Designing a minibinder for a universal stress protein

Our target is a universal stress protein from Actinomycetota.

Target sequence: MSDRTEDDTAHPVRGDVRDEAWDLIASPAWRPPSPRTPYDVTPPVLVGLDGGIGGERALEWALREAQEQGAPVRAVTAWSWDARLLAAVGGRAARQADQARQVQEEQLARVLRRFGPVHCRIETVLGEGDAASLLLEESRRARLLVVGSHAEPGRPNVGSVARACVRLASCPVVVVPVRLTA

Starting minibinder: MSEEELRHRRALRRFLELVARLLSRPLPDDVWVYQRAPGGVPLEVLDEPVVYDPEDNSYGVRFRRRR

Modelled complex:
Amino acid sequence: MSDRTEDDTAHPVRGDVRDEAWDLIASPAWRPPSPRTPYDVTPPVLVGLDGGIGGERALEWALREAQEQGAPVRAVTAWSWDARLLAAVGGRAARQADQARQVQEEQLARVLRRFGPVHCRIETVLGEGDAASLLLEESRRARLLVVGSHAEPGRPNVGSVARACVRLASCPVVVVPVRLTA
Amino acid sequence: MSEEELRHRRALRRFLELVARLLSRPLPDDVWVYQRAPGGVPLEVLDEPVVYDPEDNSYGVRFRRRR
């Protein structure tokens, strides 16, 4: 199923409900193609990069999904003033932004090295502010949002950013659990 | 309909399409997929794997890694 339409209806999934969902998707009168060009108007697979393994796992997942859908990946990293650090060392916002950029670049490089050849565009965003707020705003124009979570065996621990996204995002949210032993 | 309602319907459609895709293939790791429920009105819980979570007002599916 390609993302050729942006249909206006959907219902809960159930056994025979999959047939109903297919009927809704397939039977509506002509709908225009979603994007006129696949690049700038194609909603991205959005991913949160938080500096940790959760963000790296989320990025790897996002890359696989984006390639299947022919969509770009948009990697978002939030940075903010650390009031305690700023007070202690007299740091400047530019220094903290540069550190966030460096971490983002290192995470991208590490994941891309493991992932292998990439067949989708990768866009990066480095934004000042609260991570959840930034991701929620970005989700308004995204096809999908992918975030990592802290995981415990059998009962993953959903972090505050991931939970905010699940409750409030404007697109579906995929949570990639971080395994303690993986 | 409003821009918000249209956006929500698109999101729900994408959610259902994603769930269908993940049901049809082996996954490298466990993942959980969620979609915010419309306007505080939950959809009926009909069958697995989609379940409504009233605490987060969302539909969710947990996919297990296949062997």

Nothing here has been measured, and every structure and every change in binding is a model's prediction.

We begin with alanine in place of Arg36, on the binder's first strand. Here's the takeaway: predicted binding improves greatly. The arginine lies against the target's Arg167 and Leu168 and hydrogen-bonds to the backbone of Ala169. Alanine gives up that bond but still touches both residues, and the binder shifts, gaining a hydrogen bond from its Asp29 to the target's Trp61 while losing some other contacts. Removing a long, positive side chain from beside Arg167 may be what helps. This becomes the running best.

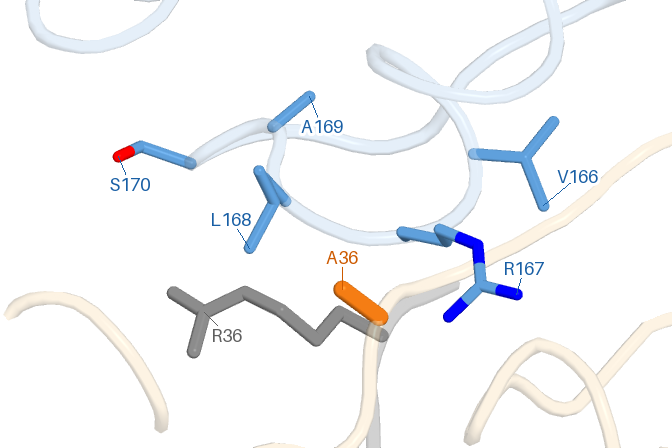
Alanine in place of Arg36 near the target's Arg167 and Leu168, with the old side chain gray, the new one orange and target residues blue. In every panel, a dashed line is a polar contact in that particular model; a bond that most other predictions lack is treated as absent in the text.

Next comes tyrosine in place of Trp32, on the same strand. Once this substitution is made, the binder is expected to grip about as tightly as the running best. Tyrosine loses the target's Pro156 and Val158 but keeps the contact with Pro177 and the backbone hydrogen bond to Val175. Perhaps that strand pairing matters more than ring size. We keep tryptophan.

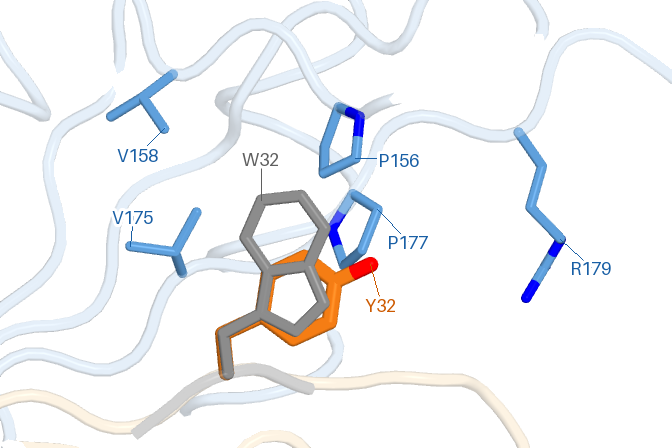
Tyrosine in place of Trp32, with the target's Pro156, Val158, Val175 and Pro177.

Now take leucine in place of Ala11, phenylalanine in place of Arg21 and isoleucine in place of Tyr34. With these together, predicted affinity falls sharply. The binder has no reliable placement, so we can read only the old contacts. Arg21 forms a salt bridge with the target's Glu65, Tyr34 rests on the target's Val166 and Val175, and Ala11 just grazes the target. We can't assign the blame, and we keep none of the three.

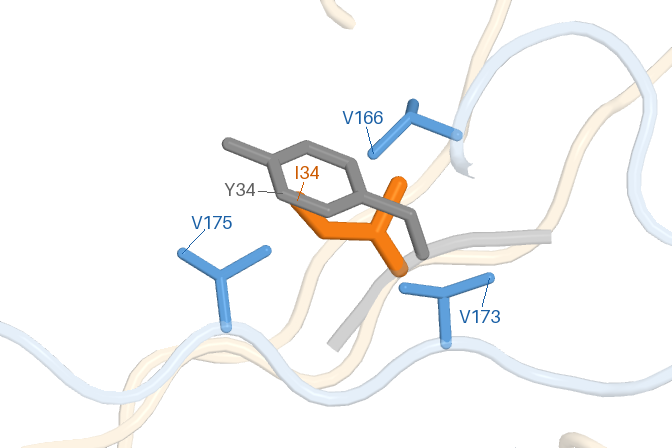
Isoleucine in place of Tyr34, with the target's Val166, Val173 and Val175.

Adding phenylalanine in place of Leu18, on the binder's first helix, should make binding much weaker. Leucine lightly brushes a mostly hydrophobic patch that includes the target's Trp61, Leu144 and Val174. You might expect a ring to fill that space, yet no dependable complex emerges. The rigid ring may be awkward to accommodate, and leucine stays.

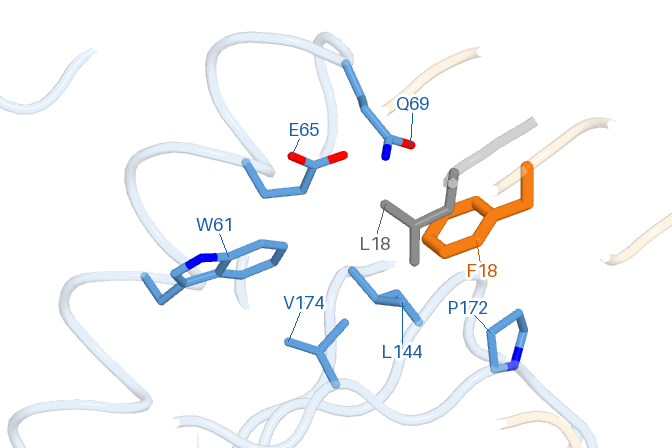
Phenylalanine in place of Leu18, with the target's Trp61, Leu144 and Val174.

Predicted affinity goes down for the candidate with valine in place of Ala11. Alanine sits lightly against the target's Ser170, Cys171 and Pro172, whereas valine makes no consistent contact. Its branched shape, less suited to a helix, may unsettle this stretch. We stay with alanine.

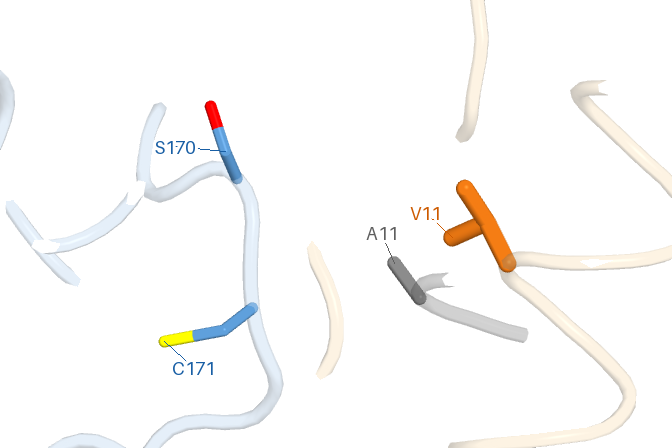
Valine in place of Ala11, beside the target's Ser170 and Cys171.

Engineered into the running best, tyrosine in place of Arg14, phenylalanine in place of Leu18 and glutamate in place of Arg65 loosen modelled binding. Tyrosine still lies on the target's Arg143 and Pro172, trading a hydrogen bond with Ala142's backbone for one with Gln69. This time the binder's Phe18 does settle against the hydrophobic patch, so a ring can fit there. Binder position 65 has no lasting contact either way. The salt bridge from the binder's Glu55 to the target's Arg163 disappears, but we can't trace that to one substitution, and we drop the set.

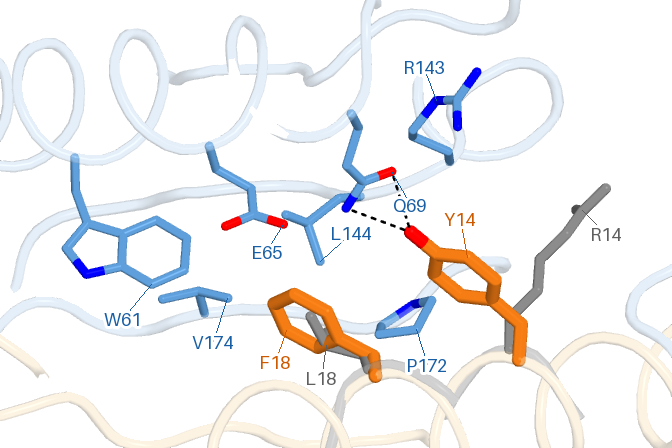
Tyrosine in place of Arg14 and phenylalanine in place of Leu18, near the target's Gln69, Arg143 and Leu144, with the old binder overlaid on the new pose.

Now consider isoleucine in place of Arg21, tyrosine in place of Gln35 and threonine in place of Asp56. Here's the takeaway for this trio: computed binding deteriorates badly. The model can't place the binder with confidence. Gln35 hardly meets the target, but Arg21 pairs with the target's Glu65, and Asp56 with its Arg163 and Arg167. Neutral side chains can't form those salt bridges, which plausibly contributes. The running best stands.

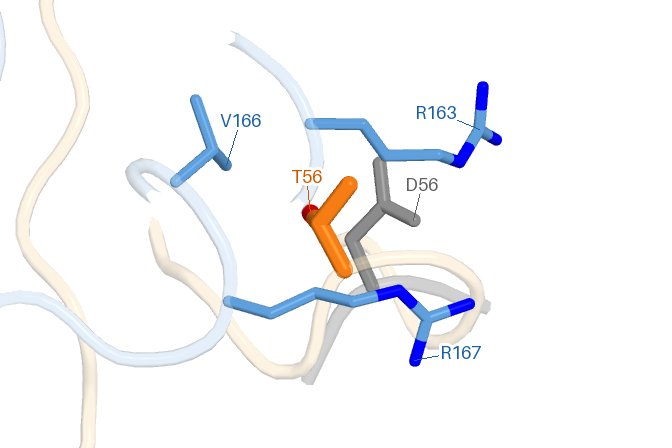
Threonine in place of Asp56, overlaid on the earlier pose near the target's Arg163 and Arg167.

Once we put phenylalanine in place of Glu3, tryptophan in place of Arg14 and proline in place of Leu43, the binder is predicted to grip more tightly than the running best. Binder positions 3 and 43 make no regular contact, before or after. Trp14 gives up the hydrogen bond to the target's Ala142, keeps Arg143 and Pro172, and reaches the target's own Pro43. A broad, neutral ring suits prolines and removes a positive charge from beside Arg143. That is a tempting explanation, although tryptophan isn't tested alone. All three carry forward into the new running best.

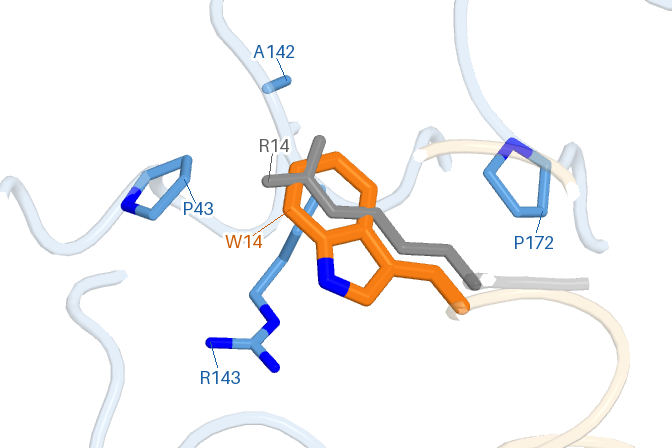
Tryptophan in place of Arg14, with the target's Pro43, Arg143 and Pro172.

With glutamate in place of Leu18, modelled affinity drops steeply. Leucine now touches the target's Leu144, while the glutamate candidate finds no convincing position. A negative charge is probably unwelcome on a greasy patch with the target's Glu65 nearby. We retain leucine.

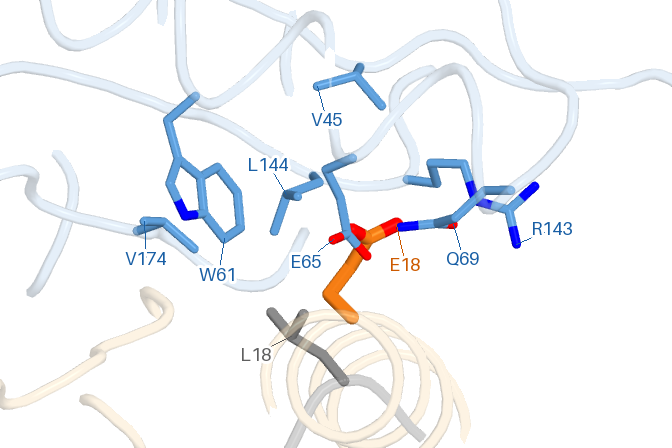
Glutamate in place of Leu18, overlaid on the earlier pose near the target's Glu65, Leu144 and Val174.

Adding tryptophan in place of Leu22, leucine in place of Asp29 and isoleucine in place of Ala36 should make binding far weaker. Trp22 gains contact with the target's Trp61, Val174 and Glu65, and Ile36 touches the target's Arg167 as well as Leu168. Leu29 loses the hydrogen bond to Trp61. These contacts don't explain so large a decline, and you can see that touching more of the target is no guarantee. We keep none of them.

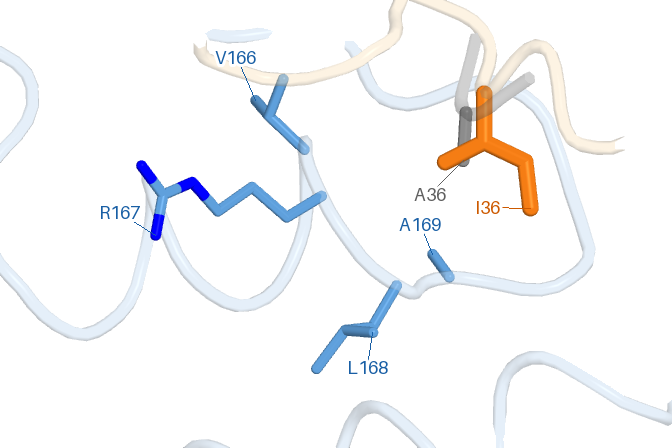
Isoleucine in place of Ala36, beside the target's Arg167 and Leu168.

For methionine in place of Phe15, tryptophan in place of Arg21 and phenylalanine in place of Gln35, predicted affinity goes far down. No trustworthy arrangement appears. The set removes both the ring on the target's Pro172 and the charge paired with its Glu65. Again a candidate lacking Arg21 fares poorly, though other substitutions always accompany that loss. The running best is unchanged.

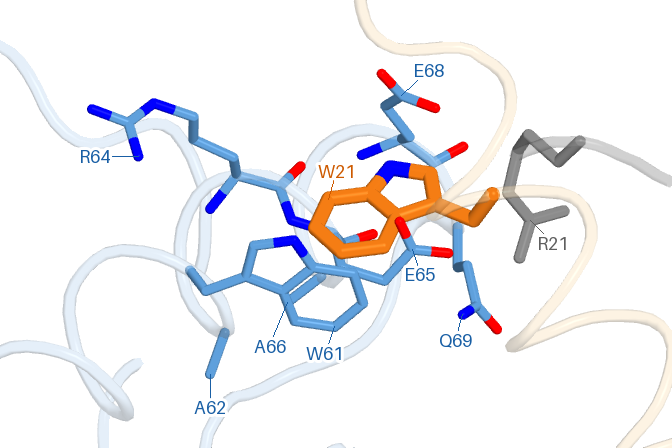
Tryptophan in place of Arg21, overlaid on the earlier pose near the target's Glu65, Glu68 and Gln69.

Engineered in alone, methionine in place of Phe15 loosens predicted binding, less severely than the trio does. Both side chains touch the target's Pro172, but a flat aromatic face probably sits against proline better than a flexible chain. Phenylalanine stays.

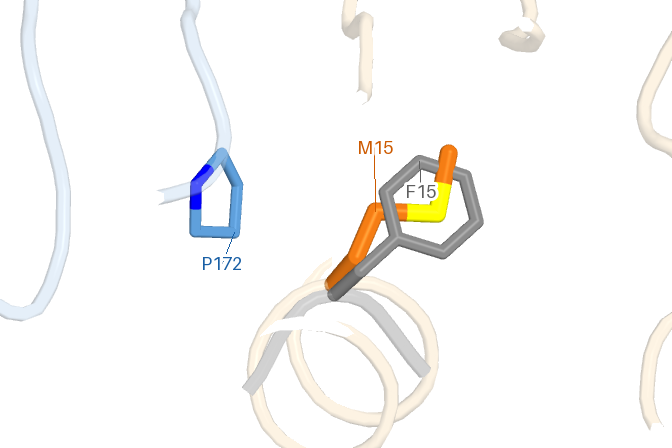
Methionine in place of Phe15, beside the target's Pro172.

Here's the takeaway for leucine in place of Val31: computed binding holds steady. At the start of the binder's first strand, both residues contact the target's Trp61 and Val174, and leucine also reaches Val176. This hydrophobic spot seems to accept either, so we keep valine.

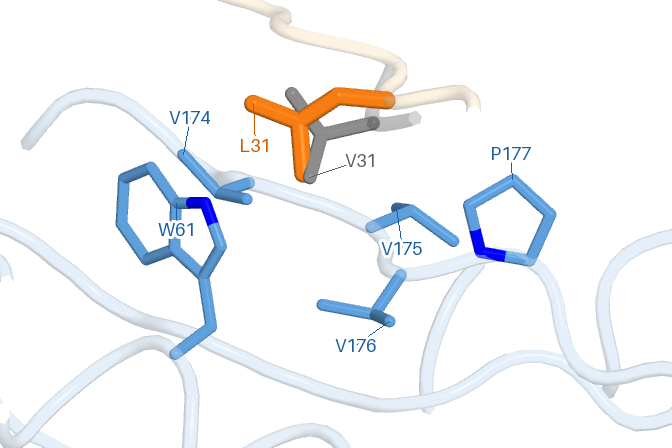
Leucine in place of Val31, with the target's Trp61, Val174 and Val176, and the old binder overlaid on the new pose.

Once tryptophan is in place of Asp30, in the loop before that strand, the binder is expected to grip more loosely than the running best. We exchange a salt bridge to the target's Arg179 for contact with its Pro177. The binder's Asp29 takes over the pairing with Arg179, but its Arg25 loses the target's Glu65. The ring apparently doesn't repay that rearrangement, and aspartate remains.

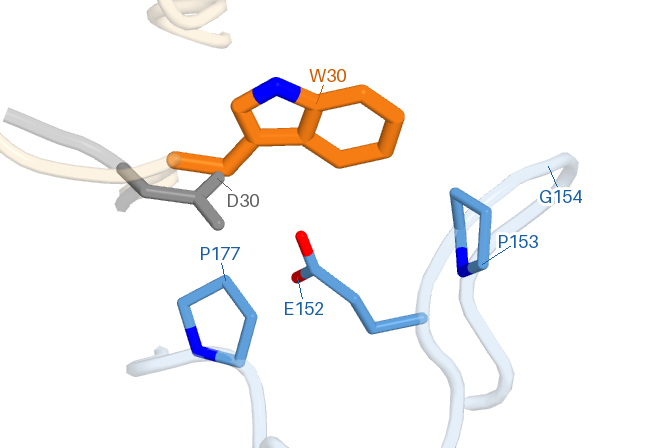
Tryptophan in place of Asp30, near the target's Pro153 and Pro177, with the old binder overlaid on the new pose.

With methionine in place of Arg7, asparagine in place of Asp30 and asparagine in place of Tyr34, affinity is predicted to decrease a great deal. The binder's position becomes uncertain. Methionine removes a like charge near the target's Arg140, but the asparagines take away the charge facing its Arg179 and the ring covering its Val166 and Val175. Either loss could matter, and we leave the set behind.

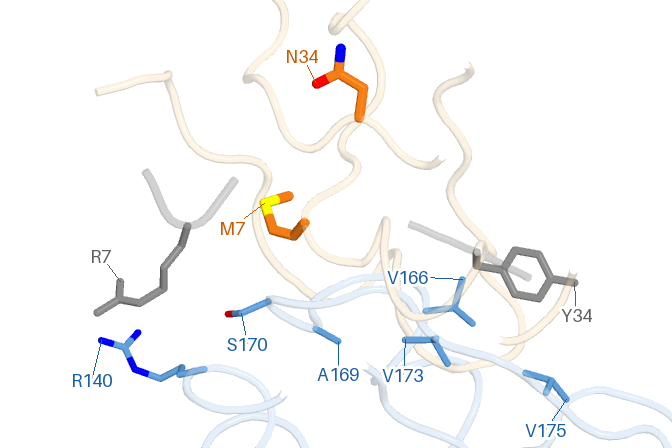
Asparagine in place of Tyr34 and methionine in place of Arg7, overlaid on the earlier pose near the target's Arg140, Val166 and Val175.

Adding methionine in place of Asp29 should leave binding about the same. Aspartate hydrogen-bonds to the target's Trp61, and methionine rests against that ring instead. One interaction seems to stand in for the other, and we keep aspartate.

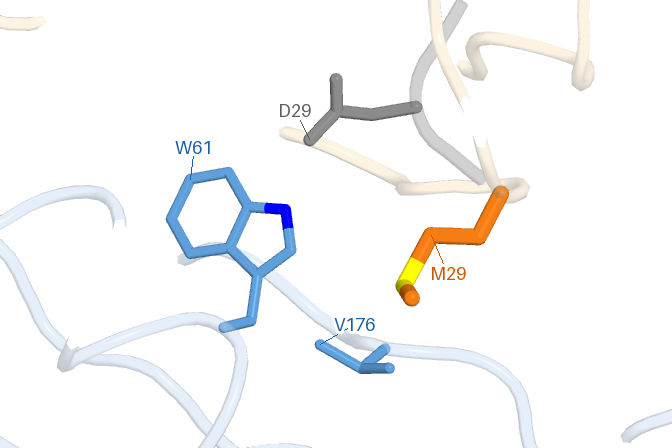
Methionine in place of Asp29, with the target's Trp61 and Val176.

Our best design overall carries Phe3, Trp14, Ala36 and Pro43. It has a confidently modelled interface and is predicted to bind far better than the starting design.

Final minibinder: MSFEELRHRRALRWFLELVARLLSRPLPDDVWVYQAAPGGVPPEVLDEPVVYDPEDNSYGVRFRRRR

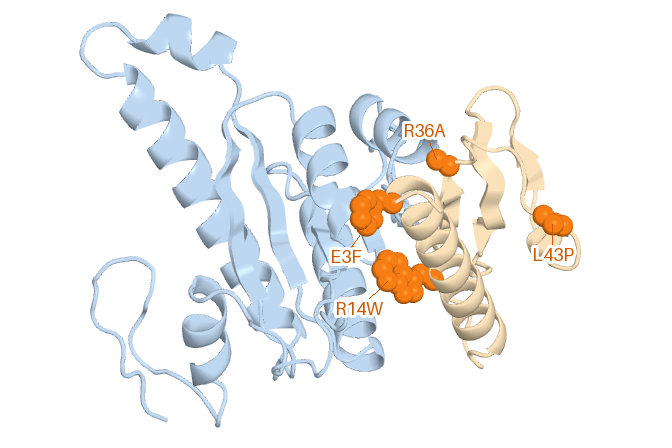
The final complex, with the target pale blue, the binder pale orange and side chains that differ from the start as orange spheres.

So what does this target want? The predictions favor a binder strand that pairs its backbone with the target's Val173 and Val175, using valine or leucine at 31, an aromatic ring at 32 and probably at 34, and a small alanine at 36. On the binder's helix, they favor alanine at 11, phenylalanine at 15, leucine at 18 and, tentatively, tryptophan at 14.

Around that core, the favored design matches charges. Its Arg21 and Arg25 face the target's Glu65 and Glu68, its Asp30 faces Arg179, and its Glu55 and Asp56 face Arg163 and Arg167, though only Asp30 is tested alone. Binder position 29 accepts aspartate or methionine. The predictions argue against arginine at 36, valine at 11, methionine at 15, glutamate or phenylalanine at 18, and trading the salt bridge at 30 for hydrophobic bulk.